Researcher: A phenylalanine stands out on one helix of the target, a large ring with a lysine and an arginine nearby. The target is a DUF2508 family protein from Dielma fastidiosa, possibly just one domain of it, and the design is a 92-residue minibinder.

Target: MNDEKKIQALTEQMDLIRMAIEAAYETSDKQTTRVDYLYAELAQHADYQRLAKEHTALMVQQFKEKRNLNV

Starting binder: DIEEIEERLIDLAIDAAIEYYRAIKKEIESNKVSPDKIASDIFLLRFILEFLIEEIAPKISPETREKATRIANIVIKDLERPLREAEERQRR

Co-folded model of the target and the binder:
């Protein structure tokens, strides 16, 4: 699987998590705004954070390759 | 040359940050993307900026790391007001 396909798969998984949090907000008591609720949930969501770190690592590797950085 | 390598890594981090910042700004200006999706993209940008700073941290001075962190916070903060304004315009 090339890096572009890996990045897309990670994005899809992260989107599913975001959408589940959005659905949970709709049934919540809405003590915060939708955006603040999402931020709070993502900040403590271990699976999302793991996926985000993997996604970021691939994106940075892609940038390094495009810039011919040999460090 | 260590200093030259440090400059190239910092330039990479800046280029990546600008690319994602511009992409998010286009999302906001288009009004075609939900505020929730925009918010998650900004949250991801925080991870990207933190990762880039941590990637180069062993190779740069503590002062430069603090400056990069302050710049990252400014970039994120600059997106929050337009996000909130977009949220108000697209409230369901």
């Amino acid at each position: 699987m090339n890096d572009e396909k890996k990045i897309q798969a990670l994005t899809e998984q992260m989107d599913l998590i975001r959408m589940a949090i959005e659905a949970a907000y709709e049934t919540s008591d809405k003590q915060t705004t939708r955006v603040d609720y999402l931020y709070a949930e993502l900040a403590q969501h271990a699976d999302y954070q793991r996926l985000a770190k993997e996604h970021t690592a691939l994106m940075v590797q892609q940038f390094k390759e495009k810039r011919n950085l040999n460090v | 040359d260590i200093e030259e390598i440090e400059e190239r890594l910092i330039d990479l981090a800046i280029d990546a940050a600008i690319e994602y910042y511009r992409a998010i700004k286009k999302e906001i200006e288009s009004n075609k993307v939900s505020p929730d999706k925009i918010a998650s993209d900004i949250f991801l940008l925080r991870f990207i900026l933190e990762f880039l700073i941590e990637e180069i941290a062993p190779k740069i001075s503590p002062e430069t790391r603090e400056k990069a962190t302050r710049i990252a916070n400014i970039v994120i903060k600059d997106l929050e007001r337009p996000l909130r304004e977009a949220e108000e315009r697209q409230r369901r």

How do they fit together?

Modeller: That ring is the target's Phe63, and the binder's first helix lies against it. The second helix runs from target Arg18 and Tyr39 to Val60 and Lys64, and the third reaches target Val35. All structures and binding effects here are computed rather than measured, so they may be mistaken.

Researcher: Each candidate mutates the working design, the best binder so far. Would tyrosine in place of Phe43, with proline in place of Glu55, make it better?

Modeller: Probably not; it looks worse. Binder Phe43 nestles among target Tyr39, Leu42, Ala43 and Tyr48, and Glu55 forms a salt bridge with target Lys64. The candidate has no reliable placement. A hydroxyl may suit that greasy patch poorly, or proline may distort the helix.

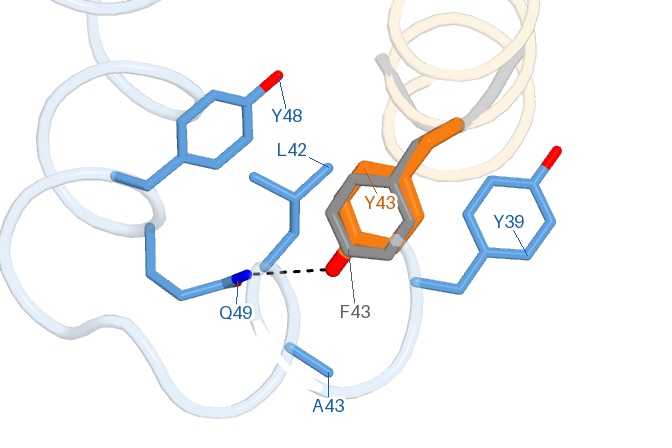
Tyrosine in place of Phe43 near target Tyr39, Leu42 and Tyr48, with the old side chain gray, the new one orange and target residues blue. Each close-up shows one of several predicted models, with close polar atoms joined by dashes; some don't hold up in repeat predictions, and the text doesn't count them.

Researcher: Is alanine in place of Ser40 predicted to be an improvement?

Modeller: Yes, an improvement, and it carries forward. Serine rests against target Arg18, while alanine lightly brushes Arg18, Leu38, Leu42 and Tyr48. A methyl group plausibly suits these largely nonpolar surroundings better than a hydroxyl, and alanine also favors helices.

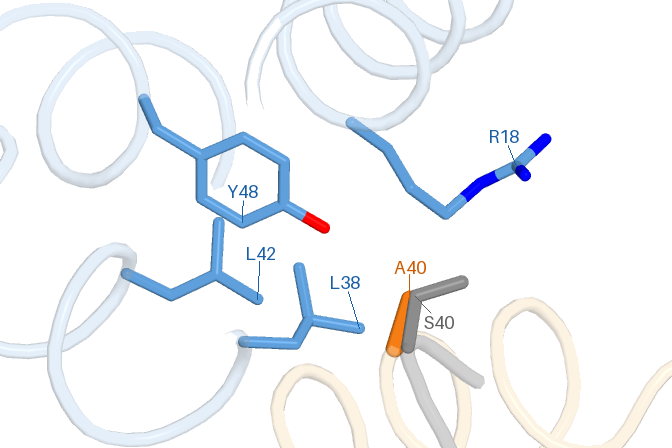
Alanine in place of Ser40, with target Arg18, Leu38, Leu42 and Tyr48.

Researcher: Does the binder hold more tightly with isoleucine in place of Phe47 and aspartate in place of Glu80?

Modeller: Yes, it is predicted to, and both stay. Phenylalanine covers target Gln49, Ala52 and Lys53, whereas isoleucine keeps only Ala52. Neither acid at position 80 touches the target steadily, though binder Arg84 picks up target Val35. The contacts don't really explain the gain.

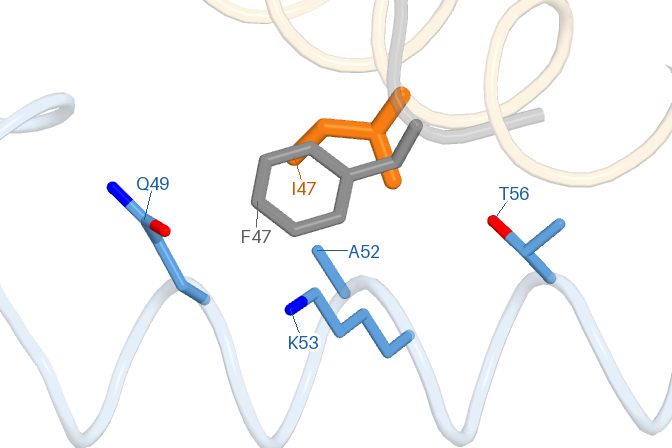
Isoleucine in place of Phe47, with target Gln49, Ala52 and Lys53.

Researcher: I'm worried that histidine in place of Leu44 and threonine in place of Leu52 might wreck binding. Should I be?

Modeller: No, they are expected to enhance it, and both join the working design. Histidine keeps leucine's contacts with target Met14 and Ala52, adds His55, and hydrogen-bonds to Thr56 and the Ala52 backbone. Threonine only grazes target Val60, which Leu52 leans on. A ring that both packs and bonds is an appealing explanation, but the mutations arrive together.

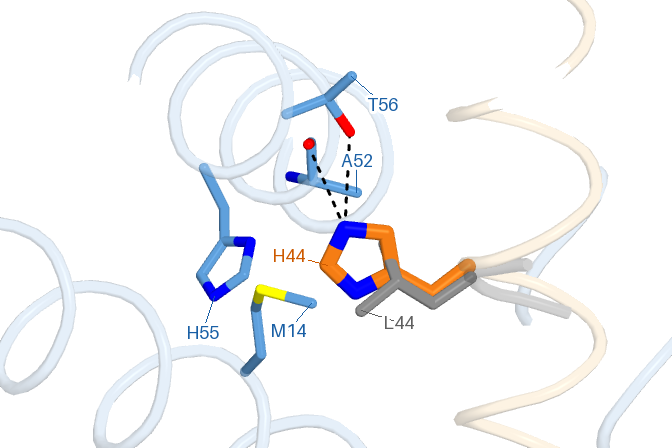
Histidine in place of Leu44, with target Met14, Ala52, His55 and Thr56.

Researcher: Would tyrosine in place of Arg8 and arginine in place of Phe43 likely compromise the binder's hold?

Modeller: Yes, severely, according to the prediction. Binder Arg8 has no steady partner, but Phe43 fills the patch around target Leu42 and Tyr48. No dependable complex emerges, perhaps because burying a charge there is costly.

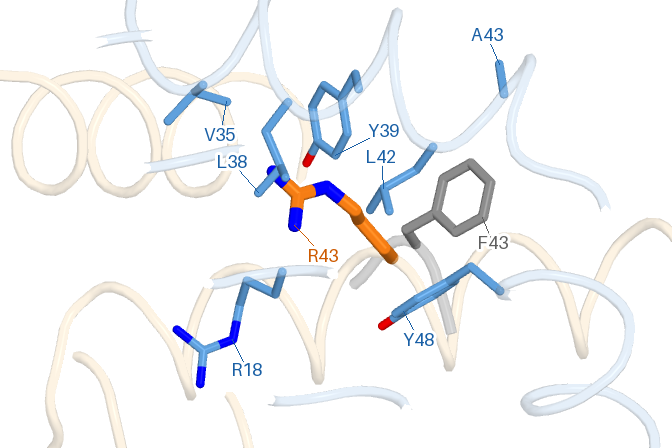
Arginine in place of Phe43, laid onto the earlier design's pose, with target Tyr39, Leu42, Ala43 and Tyr48.

Researcher: Would asparagine in place of His44 and leucine in place of Arg84 make the binder better?

Modeller: Probably not; it looks far worse, and its position on the target becomes uncertain. Asparagine can hydrogen-bond, but may lack the bulk that histidine or leucine offers target Met14 and Ala52. Leucine at 84 cannot keep arginine's salt bridge to target Asp36. Either could be responsible.

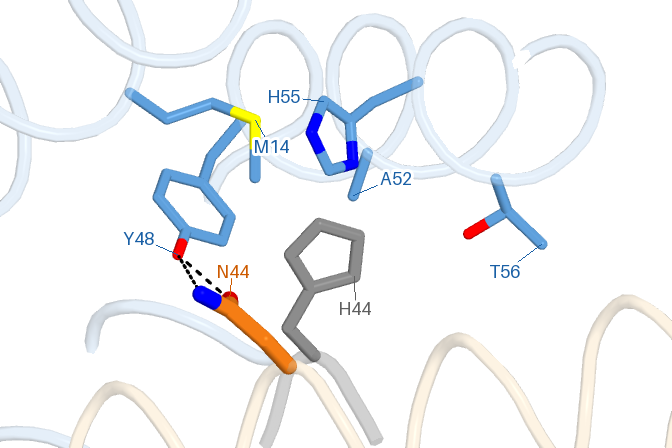
Asparagine in place of His44, with target Met14, Ala52, His55 and Thr56.

Researcher: Is proline in place of Asp15, with leucine in place of Phe43, a predicted improvement?

Modeller: No, a large step backward. Proline trades a salt bridge with target Arg67 for contact with Phe63. Leucine keeps most of phenylalanine's neighbors but misses target Gln49. Binder Ala16 and Ala39 also lose contacts, so proline may be bending the first helix and shifting the fit.

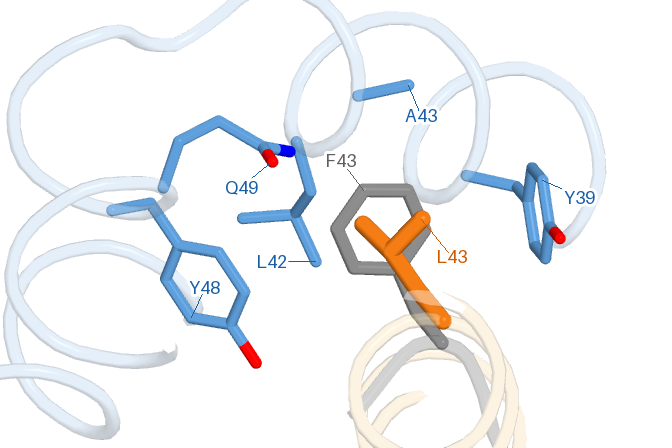
Leucine in place of Phe43, with target Tyr39, Leu42, Ala43, Tyr48 and Gln49.

Researcher: Does it bind more tightly with glutamine in place of Leu9 and histidine in place of Asp15?

Modeller: No, predicted binding is essentially unchanged, so neither is kept. Position 9 has no stable target contact either way. Histidine, like proline, gives up target Arg67 and touches Phe63, which suggests that salt bridge is dispensable.

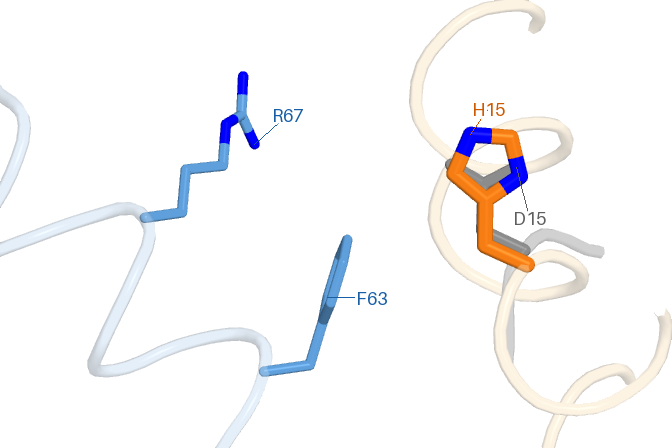
Histidine in place of Asp15, with target Phe63 and Arg67.

Researcher: Should I worry about phenylalanine in place of Ala16 and serine in place of Asp36?

Modeller: No, they should strengthen predicted binding, and both carry forward. Alanine reaches only target Phe63, while phenylalanine also covers the hydrophobic Met59 and Val60. Binder Asp36 pairs with target Arg34 but sits close to the like-charged Glu22. Serine loses that bridge and the repulsion, yet still touches Glu22. Either mutation could help.

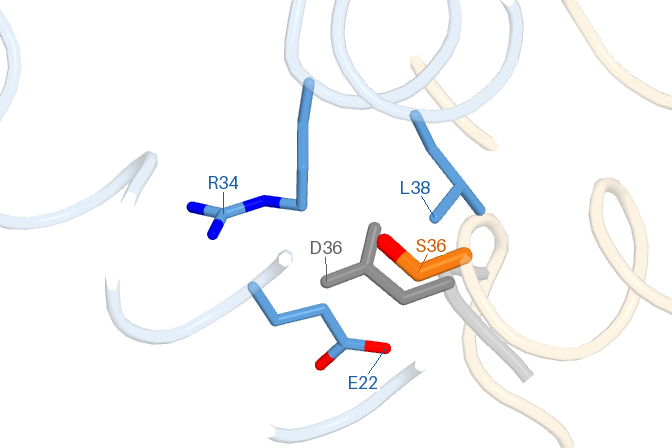
Serine in place of Asp36, with target Glu22, Arg34 and Leu38.

Researcher: Would aspartate in place of Arg8 likely loosen the hold?

Modeller: Unlikely; the hold probably stays the same, and the working design stands. Arginine just skims target Asn68 and Val71, and aspartate makes no lasting contact. Charge at this edge seems to matter little.

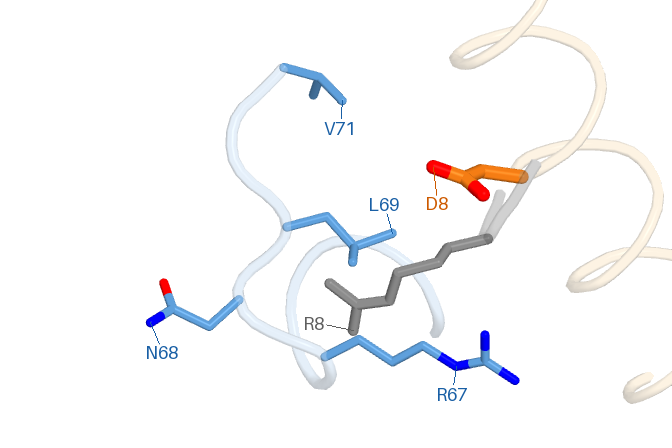
Aspartate in place of Arg8, with target Arg67, Asn68 and Val71.

Researcher: Would serine in place of both Arg84 and Glu87 make the binder better?

Modeller: Probably not; it looks worse. Both long side chains lie against target Val35. Arg84 also bridges to target Asp36, while Glu87 hydrogen-bonds to target Thr33 and the Val35 backbone. The serines keep none of this, presumably being too short.

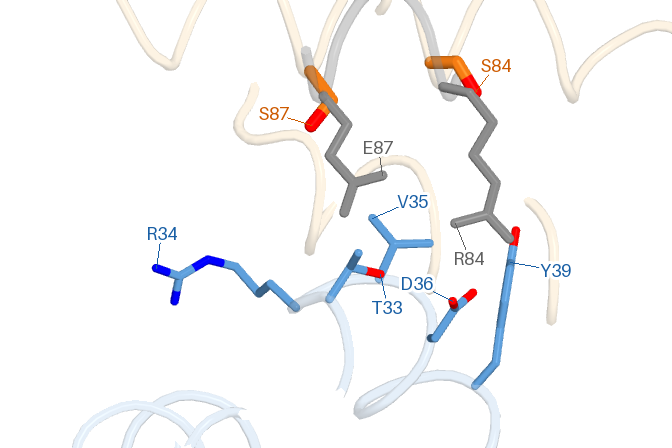
Serines in place of Arg84 and Glu87, with target Thr33, Val35 and Asp36.

Researcher: Do isoleucine in place of Ala13 and lysine in place of Ala39 improve on the working design?

Modeller: No, the prediction is a big step backward. Position 13 grazes target Val60 either way, and lysine meets target Val35 and Tyr39 as alanine does. However, binder Ala40 slips off target Arg18, and Leu83 off Val35. The added bulk may be wedging the helices apart.

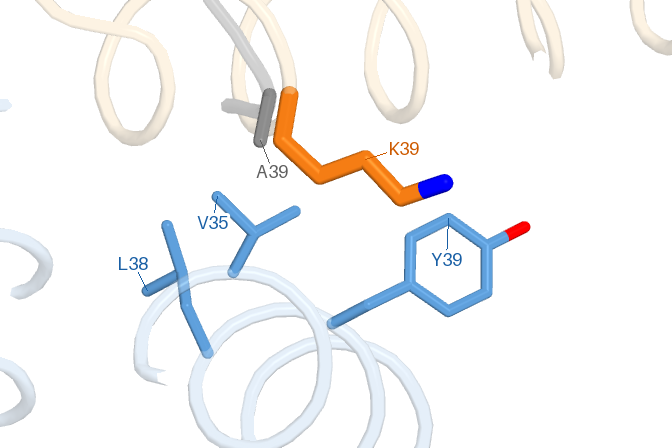
Lysine in place of Ala39, with target Val35, Leu38 and Tyr39.

Researcher: Is binding tighter with lysine in place of Ile5, aspartate in place of Arg8 and isoleucine in place of Pro35?

Modeller: Yes, it is modelled as tighter, and all three are adopted. Binder Lys5 and Asp8 have no steady target partner. Proline hardly reaches target Val35, whereas isoleucine settles against Arg34. Hydrogen bonds also appear from binder Ser36 to target Arg18 and binder Asp80 to target Tyr39. Asp8 alone is neutral, so isoleucine is a plausible contributor, though Lys5 can't be excluded.

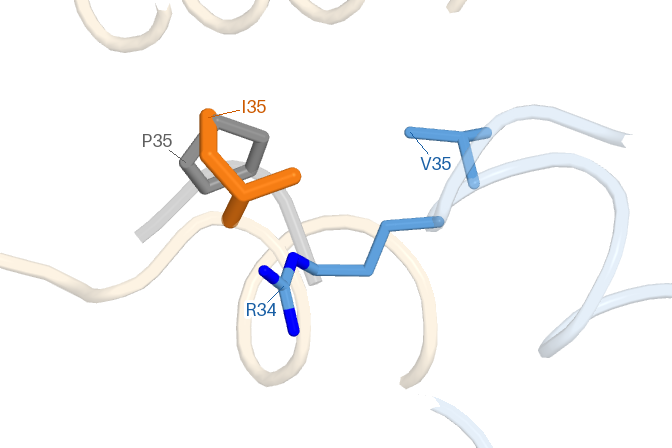
Isoleucine in place of Pro35, with target Arg34 and Val35.

Researcher: Might lysine in place of Ile18, aspartate in place of Glu50 and glutamate in place of Lys67 wreck binding?

Modeller: No, they seem to leave predicted binding alone, and aren't kept. None of these binder positions engages the target before or after, which probably explains the tolerance.

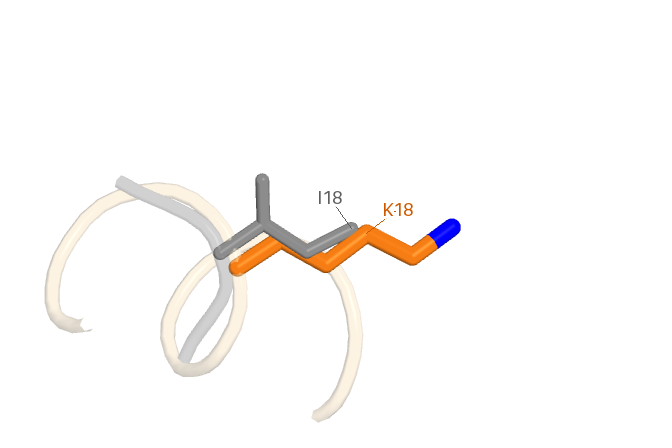
Lysine in place of Ile18, with no target residue close enough to draw.

Researcher: Would glutamate in place of Asp15 and tyrosine in place of Phe51 compromise the hold?

Modeller: Unlikely; it probably stays the same, as does the working design. Binder Asp15 now just touches target Phe63, and the longer glutamate adds a salt bridge to Arg67. Tyrosine lies on target Thr56 and Ala57, as phenylalanine does. Again, that bridge seems to count for little.

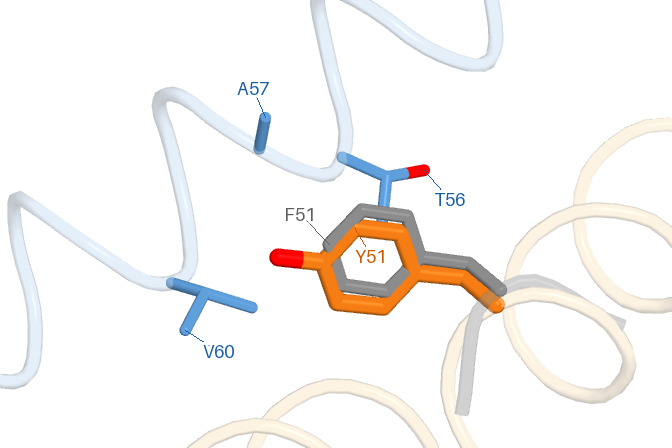
Tyrosine in place of Phe51, with target Thr56, Ala57 and Val60.

Researcher: Would threonine in place of Glu19, leucine in place of Ile48 and proline in place of Asp80 make the binder better?

Modeller: Probably not; it looks much worse. Threonine loses glutamate's contact with target Phe63, leucine preserves isoleucine's with Thr56, and proline forfeits the hydrogen bond to Tyr39. Proline could also disrupt the binder's third helix, but the blame can't be apportioned.

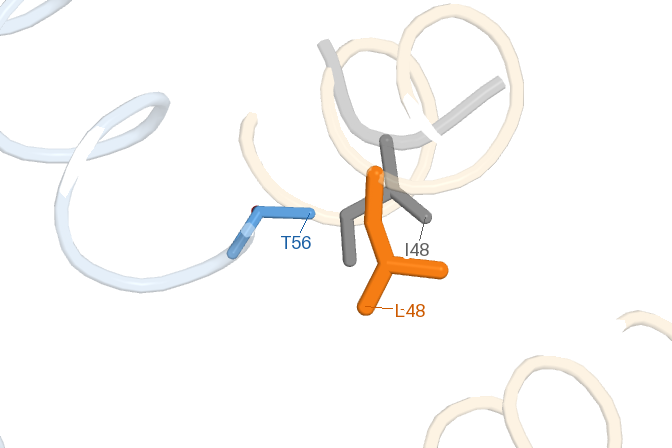
Leucine in place of Ile48, with target Thr56.

Researcher: Is tyrosine in place of Asp8, with leucine in place of Phe16, predicted to be an improvement?

Modeller: No, a step backward. Where aspartate has no partner, tyrosine leans on target Lys64 and hydrogen-bonds to its backbone and to Asn68. Leucine keeps target Thr56, Met59 and Phe63 but loses Val60. New contacts evidently don't guarantee a better prediction.

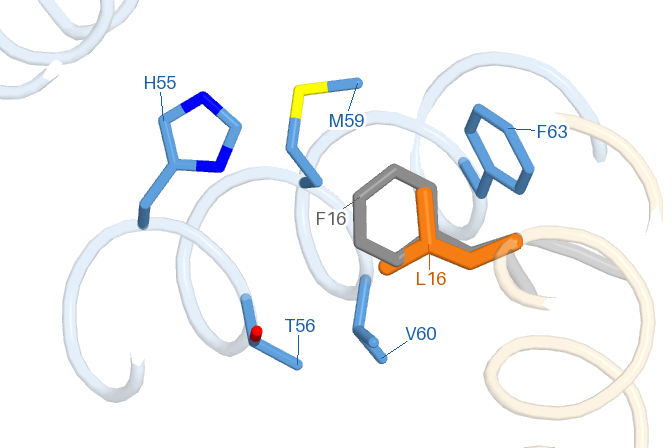
Leucine in place of Phe16, with target Thr56, Met59, Val60 and Phe63.

Researcher: Does it bind more tightly with leucine in place of Phe16, methionine in place of Glu19 and alanine in place of Phe51?

Modeller: No, computed binding is essentially unchanged, so none is retained. Leucine again misses target Val60, methionine takes over glutamate's contact with Phe63, and alanine loses Thr56 and Ala57. Binder Phe51 thus appears expendable, and Leu16 alone may not explain the previous setback, unless another mutation compensates here.

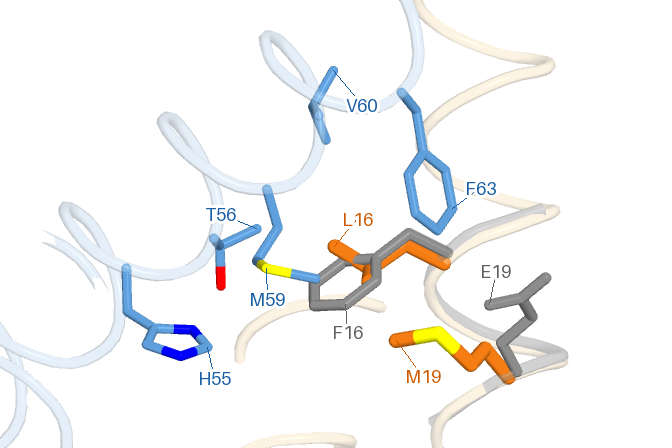
Leucine in place of Phe16 and methionine in place of Glu19, with target Met59, Val60 and Phe63.

Researcher: Which design is best overall?

Modeller: The working design, carrying Lys5, Asp8, Phe16, Ile35, Ser36, Ala40, His44, Ile47, Thr52 and Asp80. It is predicted to bind far better than the start, with a confidently modelled interface.

Final binder: DIEEKEEDLIDLAIDFAIEYYRAIKKEIESNKVSISKIAADIFHLRIILEFTIEEIAPKISPETREKATRIANIVIKDLDRPLREAEERQRR

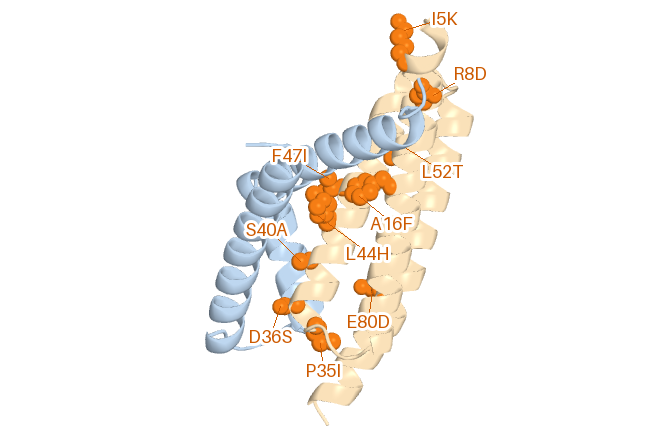
The final complex, with the target pale blue, the binder pale orange and side chains that differ from the start as orange spheres.

Researcher: What does this target want from a binder?

Modeller: The predictions favor a mostly hydrophobic center with selected polar partners, although few mutations are isolated. On the binder's second helix, they favor Phe43 against target Leu42 and Tyr48, small alanines at 39 and 40, and His44 packing near target Met14 and bonding to the Ala52 backbone. Ile47 and Ile48 continue that surface, while Ile35 and an uncharged Ser36 suit target Arg34, Glu22 and Arg18.

On the first helix, they favor Leu12 and a large hydrophobic residue at 16 around target Phe63. On the third, they favor Asp80 facing target Tyr39, and the long Arg84 and Glu87 around target Val35 and Asp36. Binder positions 15 and 51 tolerate some variety. The predictions argue against prolines within helices, bulk at 39, charge at 43, and shortening the side chains that reach target Val35.